An arginine on one strand of the target sits where both chains of the starting antibody meet, touched by the third binding loop (CDR) of each. The target is a secretion system C-terminal sorting domain-containing protein from Brumimicrobium salinarum, and the binder is an antibody Fv.

Target sequence: MYPNPTNGNVAVNISLNEEVNGQLYITDMNGRVLKTAFDNQILRAGDSRHQLATESLSKGIYLVHLIVGGERHVKRLVKQ

Starting design: VH: QVQLQQSGPELVRPGASVKMSCKASGYTFTSYAMHWVKQRPGQALEWIGMIIPDEIEATLNQKFRGKATLNVDKSSNTAYMQLSSLTSEDSAVYYCARESYGFDYWGQGTTLTVSS VL: DIQMTQSPASLSASVGETVTITCRASENVLELLTWYQQKQGKSPQLLVYNANKLREGVPSRFSGSGSGTQFSLKINSLQPEDFGGYFCQHSRYYPFTFGGGTKLEVK

Backbone model:
């Protein structure tokens, strides 16, 4: 996930061995959903790159949630 | 072998604080979020919150804000939860659990008894 | 918060019978629903994730189904070791919430 810290769009790179359903969204530190990049989308095997728009987010710390095949990956995102 | 070893039972007075631990072994501690769950008899389990060990960032259920504080020590592969201002409503079994595809490994539970 | 309503709260059955436990979510949780078994005095154990995927090592007599707001756990041909507690959990958005549980008892 880059750039992080960011003042704009963030790229999330995903590598998959098989086709799965996926979700990608941003929450605040309280768990409130602020942005959804995709929800219940079929992601193909191989490499893919997905953009997260952060321009509307105020300066602060956020969580990026990627769920692929039911497996959750959570990363900190710093908006400057 | 993935194991989550929790600290032993606690008997405390109302108004006190308690800190319980969850030591992880058998996997890369910083690769998985750690969650905490409360279980009282006759009630549904309650999700307390989670912490990202690599970045030491925590999210709490609003119900537990001001009650619970989550921390980790990466050098010892240990997650911690502190509960403050204890009341009888805090008497429960508390679990740590690792998340990957659901909560795939759970600690054995720490029993907290708050009695006057 | 998404509420999980689980039924029945208790269920009596004999070895060899087939039982079904259901969970309803108050909002769409997609397929992000997990089933756990919990024996008296023990930690929960994950049975089914992503609504219908069996965890490695779980007997094939267990099956999960459903999506969205309606989910079921089916146990075919009950064995003595299957008696105990069962509950569901959604994991779409925080807070995660759990069903109220089902106590499966031998008749």
């Amino acid at each position: 996930m880059y750039p992080n810290p960011t003042n704009g769009n963030v790229a999330v790179n995903i590598s998959l061995n098989e086709e799965v359903n996926g979700q990608l969204y941003i929450t605040d530190m309280n768990g409130r959903v602020l942005k959804t990049a995709f929800d219940n989308q079929i992601l193909r095997a191989g490499d893919s790159r997905h953009q997260l728009a952060t321009e509307s987010l105020s300066k602060g710390i956020y969580l990026v949630h990627l769920i692929v095949g039911g497996e959750r990956h959570v990363k900190r995102l710093v908006k400057q | 072998q993935v194991q989550l070893q929790q600290s032993g039972p606690e008997l405390v007075r109302p108004g006190a604080s308690v800190k319980m631990s969850c030591k992880a072994s058998g996997y890369t501690f910083t690769s998985y979020a750690m969650h905490w769950v409360k279980q009282r008899p006759g009630q549904a389990l309650e999700w307390i919150g989670m912490i990202i060990p690599d970045e030491i960032e925590a999210t709490l259920n609003q119900k537990f804000r001001g009650k619970a504080t989550l921390n980790v020590d990466k050098s010892s592969n240990t997650a911690y939860m502190q509960l403050s201002s204890l009341t009888s409503e805090d008497s429960a079994v508390y679990y740590c659990a690792r998340e990957s595809y659901g909560f795939d490994y759970w600690g054995q539970g720490t029993t907290l008894t708050v009695s006057s | 918060d998404i509420q999980m309503t689980q039924s029945p709260a208790s269920l009596s059955a004999s070895v060899g019978e087939t039982v079904t436990i259901t969970c309803r979510a108050s909002e769409n949780v997609l397929e992000l629903l997990t089933w756990y078994q919990q024996k008296q005095g023990k930690s929960p154990q994950l049975l089914v994730y992503n609504a219908n995927k069996l965890r490695e090592g779980v007997p094939s007599r267990f099956s999960g189904s459903g999506s969205g707001t309606q989910f079921s756990l089916k146990i075919n041909s009950l064995q003595p070791e299957d008696f105990g507690g069962y509950f569901c959990q959604h994991s779409r958005y925080y807070p995660f919430t759990f069903g109220g549980g089902t106590k499966l008892e031998v008749k």

All structures and outcomes here are computed rather than measured, so every statement about binding is a prediction. Binder residues carry H: or L: for the heavy or light chain, target residues have no prefix, and numbering runs sequentially along each chain.

The arginine is Arg72. It forms a salt bridge with H:Glu99, rests against L:Phe96, and hydrogen-bonds to the backbones of H:Ser100, L:Ser91 and L:Arg92. Each candidate makes one replacement in the incumbent, the best design so far, and is compared with it.

## Candidate 1: L:L30A

Under L:L30A, the predicted affinity of this binder falls sharply. L:Leu30, in CDR-L1, packs against Gln23 and Asn40, whereas the alanine version yields no reliable bound structure. A methyl group is probably too short to cover that surface, since even polar residues offer carbon atoms for a leucine to lean on. The leucine stays.

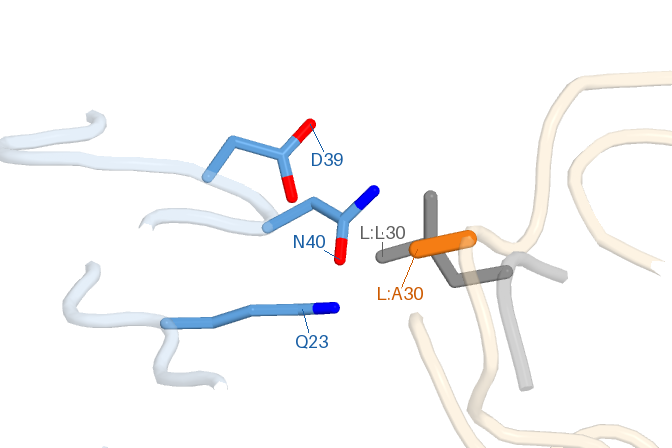
L:L30A near Gln23, Asp39 and Asn40, with the old side chain gray, the new one orange and target residues blue. Dashes in these pictures mark polar contacts in a single prediction; a bond that most other predictions lack is treated as absent in the text.

## Candidate 2: L:F96T

The effect of L:F96T on target engagement is a large predicted reduction. L:Phe96, in CDR-L3, lies against Arg72, and with threonine the binder cannot be placed with confidence. Aromatic rings pair well with arginine's flat, positively charged end, and a small branched side chain likely cannot supply that support. Phenylalanine is retained.

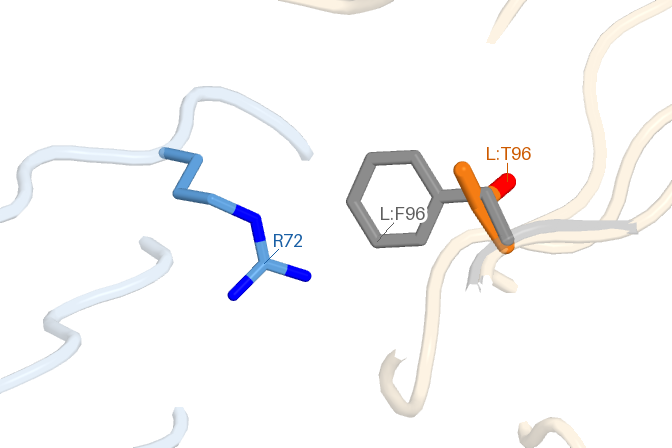
L:F96T beside Arg72, with the variant laid onto the earlier design's pose.

## Candidate 3: L:E31P

For L:E31P, modelled binding improves greatly. L:Glu31, in CDR-L1, hydrogen-bonds to Asn21, while proline only grazes Asn21, Gln23 and Asn40. Elsewhere, L:Leu32 gains packing on Gln23 and H:Tyr101 on Gly69 and Gly70, although L:Arg92 loses its backbone hydrogen bond to Arg72.

Proline's own contacts hardly explain the gain. Its ring restricts the backbone, so it may hold the loop in a shape that seats other residues better. This candidate becomes the incumbent.

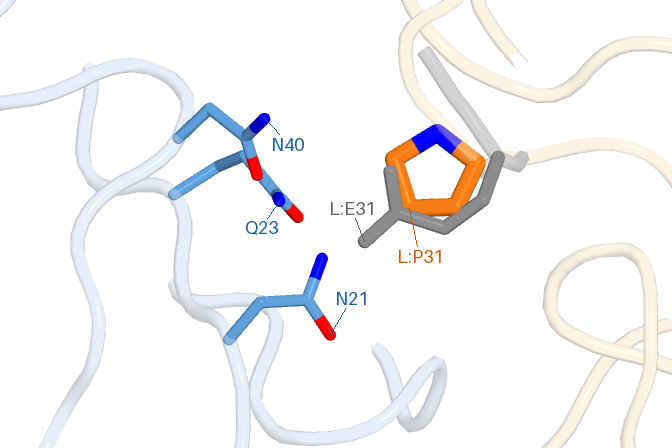
L:E31P with Asn21, Gln23 and Asn40.

## Candidate 4: L:P31N

If L:P31N goes ahead, the incumbent is expected to remain by far the better binder. Proline's light touch on Asn21, Gln23 and Asn40 gives way to a complex with no dependable pose. Both glutamate and asparagine can form hydrogen bonds, yet both trail proline, which suggests that loop shape matters more here than polar contacts. Proline is kept.

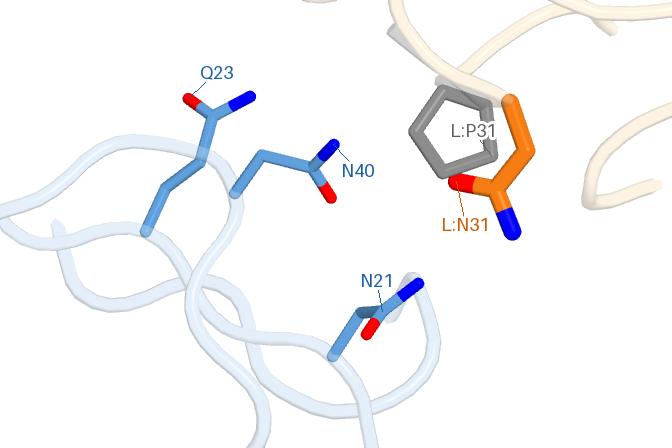
L:P31N with Asn21, Gln23 and Asn40.

## Candidate 5: L:N50S

With L:N50S applied, predicted binding is much reduced. In the incumbent, L:Asn50 of CDR-L2 hydrogen-bonds to Asn21 and packs on the loop residues Gly69 and Gly70. Serine loses the bond and only brushes the glycines, and H:Tyr101 loses its packing on them too. Glycines have no side chain to extend toward a partner, so the binder probably needs asparagine's extra reach. The replacement is dropped.

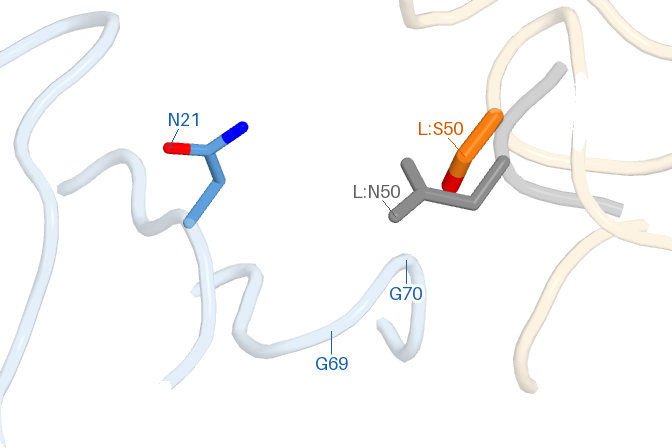
L:N50S with Asn21, Gly69 and Gly70.

## Candidate 6: H:S100R

The computed outcome of H:S100R is a gain in binding. H:Ser100, in CDR-H3, hydrogen-bonds to Glu71; arginine instead packs along that glutamate and forms a salt bridge with it. The backbone-to-backbone bond with Arg72 survives, though H:Tyr101 slips off Gly69. Pairing opposite charges while preserving the backbone link plausibly explains the gain. The new incumbent carries both L:Pro31 and H:Arg100.

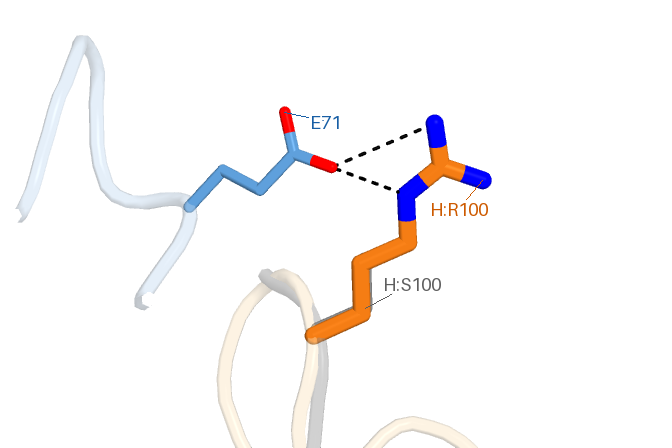
H:S100R beside Glu71.

## Candidate 7: H:E55D

Under H:E55D, predicted affinity scarcely moves. H:Glu55, in CDR-H2, packs on Arg76, but the shorter aspartate makes no lasting contact with the target. H:Glu57 also loses its packing and salt bridge with Arg76, while H:Ile52 gains packing on Lys75. Either that gain compensates or the Arg76 contacts contribute little. The incumbent stands.

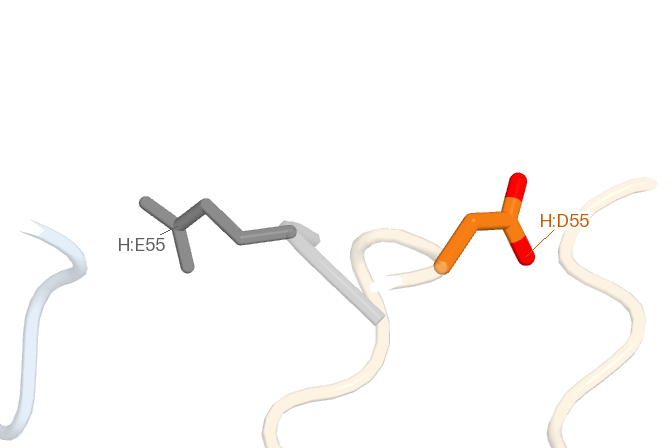
H:E55D, with the old binder laid onto the new pose and no target residue close enough to be drawn.

## Candidate 8: H:E57Q

H:E57Q leaves modelled engagement comparable to the incumbent's. H:Glu57, also in CDR-H2, packs on Arg76 and forms a salt bridge with it. Glutamine, similar in shape but neutral, gives up the bridge and packs on Met29 as well as Arg76. The charge appears dispensable, perhaps because water competes for both partners. Glutamate stays, as a tie does not displace the incumbent.

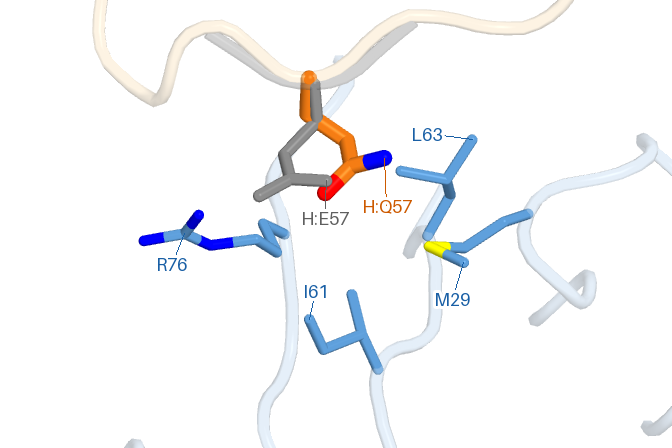
H:E57Q with Met29, Ile61, Leu63 and Arg76.

## Candidate 9: H:T59R

For H:T59R, predicted binding worsens markedly. H:Thr59, in CDR-H2, hydrogen-bonds to the backbone of Met29 and packs on Asn30. With arginine, no credible pose emerges. A short side chain that reaches the target's backbone implies a close approach, so a long, charged one may simply not fit. This candidate is set aside.

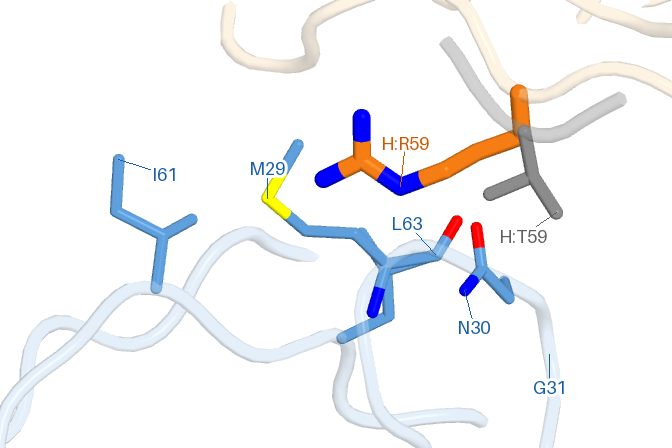
H:T59R with Met29, Asn30, Gly31, Ile61 and Leu63.

## Candidate 10: L:F96Y

With L:F96Y, the candidate is expected to roughly match the incumbent. Phenylalanine's packing on Arg72 is exchanged for a hydrogen bond from tyrosine to the same residue, and L:Leu30 loses its packing on Gln23. Taken with the threonine result, this suggests that the position wants an aromatic ring, with little to gain from an added hydroxyl. L:Phe96 remains.

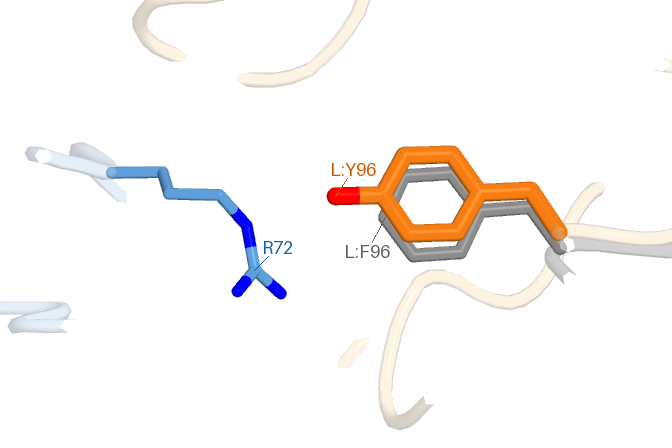
L:F96Y beside Arg72.

## Candidate 11: H:Y101F

With H:Y101F applied, computed binding is maintained. H:Tyr101, in CDR-H3, packs on Gly70 and Glu71 and hydrogen-bonds to the latter. Phenylalanine keeps the packing without the bond. The hydroxyl therefore seems optional, possibly because H:Arg100 already gives Glu71 a polar partner. The incumbent keeps its tyrosine.

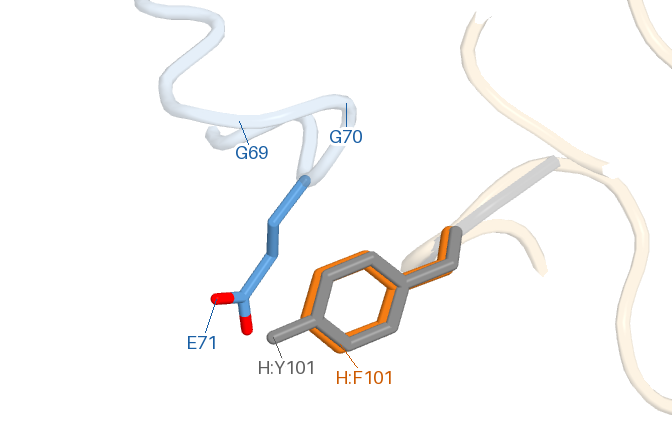
H:Y101F with Gly69, Gly70 and Glu71.

## Candidate 12: H:E57M

H:E57M brings no real change in predicted binding. Methionine forfeits glutamate's salt bridge but still packs on Arg76, and it spreads onto the hydrophobic Met29, Ile61 and Leu63. Acidic, neutral polar and hydrophobic side chains thus fare alike, perhaps because added packing offsets the lost charge pair. Glutamate is retained.

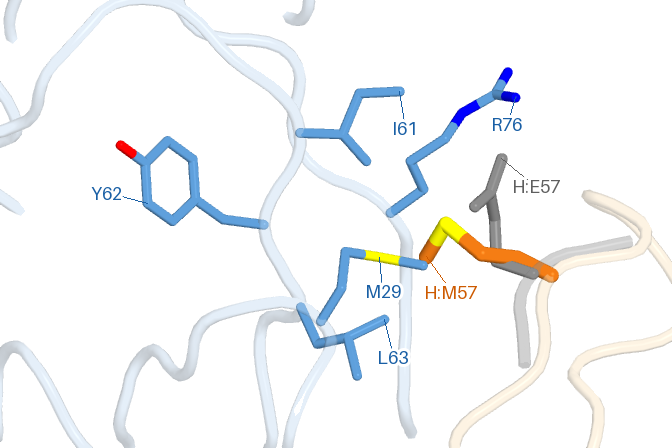
H:E57M with Met29, Ile61, Tyr62, Leu63 and Arg76.

## Candidate 13: H:T59S

Under H:T59S, modelled affinity rises. Serine keeps threonine's hydrogen bond to the Met29 backbone but gives up the packing on Asn30. H:Ile52 gains packing on Lys75 and L:Arg92 recovers its backbone bond to Arg72, while L:Leu30 loses a contact with Asp39.

Removing a methyl group may let the binder settle more comfortably, which agrees with the crowding inferred for arginine. H:Ser59 joins the incumbent.

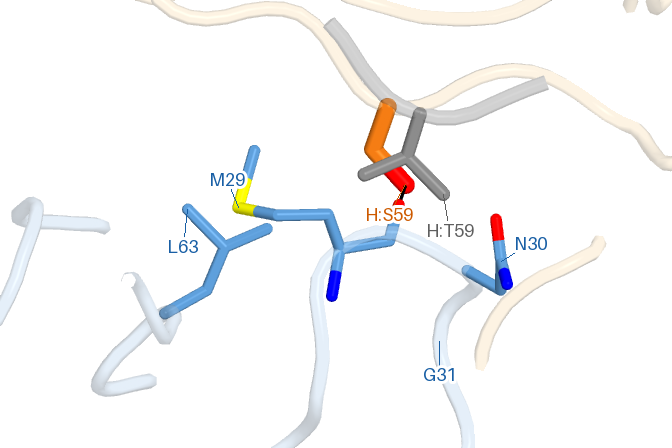
H:T59S with Met29, Asn30, Gly31 and Leu63.

## Candidate 14: H:E55D

Tried in the updated incumbent, H:E55D gives comparable predicted engagement. H:Glu55 now packs on Lys75 and Arg76, forms a salt bridge with Lys75 and hydrogen-bonds to the Arg76 backbone. Aspartate keeps all but the Lys75 packing and adds a bond from its own backbone to Arg76, while L:Arg92 loses its backbone bond to Arg72. The same replacement has tied with quite different contacts, so the acid's length seems unimportant. Glutamate stays.

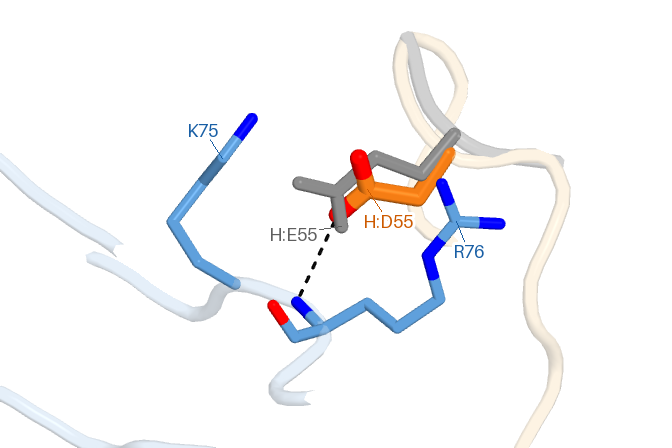
H:E55D with Lys75 and Arg76.

## Candidate 15: H:D54E

For H:D54E, computed binding holds. H:Asp54, in CDR-H2, only skims Lys75, and the longer glutamate finds no stable contact. L:Arg92 again loses its backbone bond to Arg72. The position appears peripheral, and a nearby lysine evidently does not guarantee a salt bridge. The incumbent is unchanged.

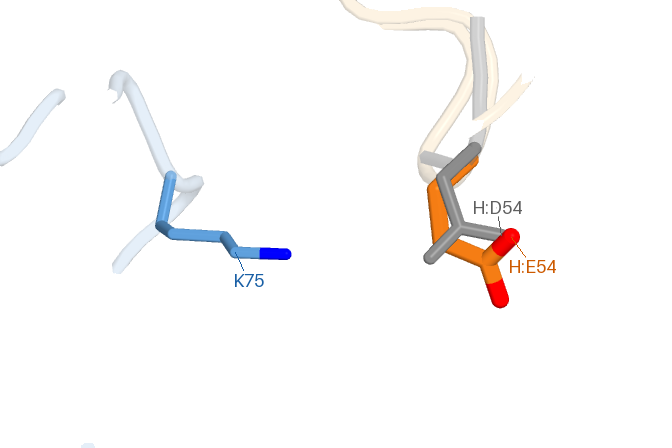
H:D54E near Lys75.

## The resulting design

The best design overall carries L:E31P, H:S100R and H:T59S. It is predicted to bind far better than the starting antibody, with a confidently modelled interface.

Final design: VH: QVQLQQSGPELVRPGASVKMSCKASGYTFTSYAMHWVKQRPGQALEWIGMIIPDEIEASLNQKFRGKATLNVDKSSNTAYMQLSSLTSEDSAVYYCARERYGFDYWGQGTTLTVSS VL: DIQMTQSPASLSASVGETVTITCRASENVLPLLTWYQQKQGKSPQLLVYNANKLREGVPSRFSGSGSGTQFSLKINSLQPEDFGGYFCQHSRYYPFTFGGGTKLEVK

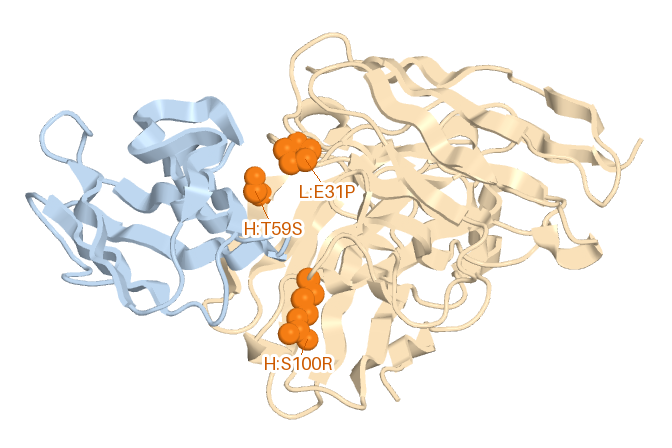
The whole final complex, with the target pale blue, the binder pale orange and side chains that differ from the start as orange spheres.

## What this target wants

The predictions favor an interface built around Glu71 and Arg72, with arginine at H:100 to pair with the glutamate and an aromatic ring at L:96 against the arginine. Around that center, they favor leucine at L:30 over Gln23 and Asn40, proline at L:31, asparagine at L:50 facing the glycine loop, and a small hydroxyl side chain at H:59, preferably serine, for the Met29 backbone.

Other contacts persist but are untested by replacement, including the salt bridges from H:Glu99 to Arg72 and from L:Arg92 to Asp39. The same goes for the packing of L:Leu32 on Ile67, L:Tyr93 on Tyr25 and Val33, and L:Tyr94 on Gly31 and His65.

The edge near Lys75 and Arg76 looks tolerant: either acid serves at H:54 or H:55, and H:57 accepts glutamate, glutamine or methionine. H:101 takes tyrosine or phenylalanine. The predictions argue against shrinking L:30, L:50 or L:96, trading the L:31 proline for a flexible polar residue, or putting a long, charged side chain at H:59.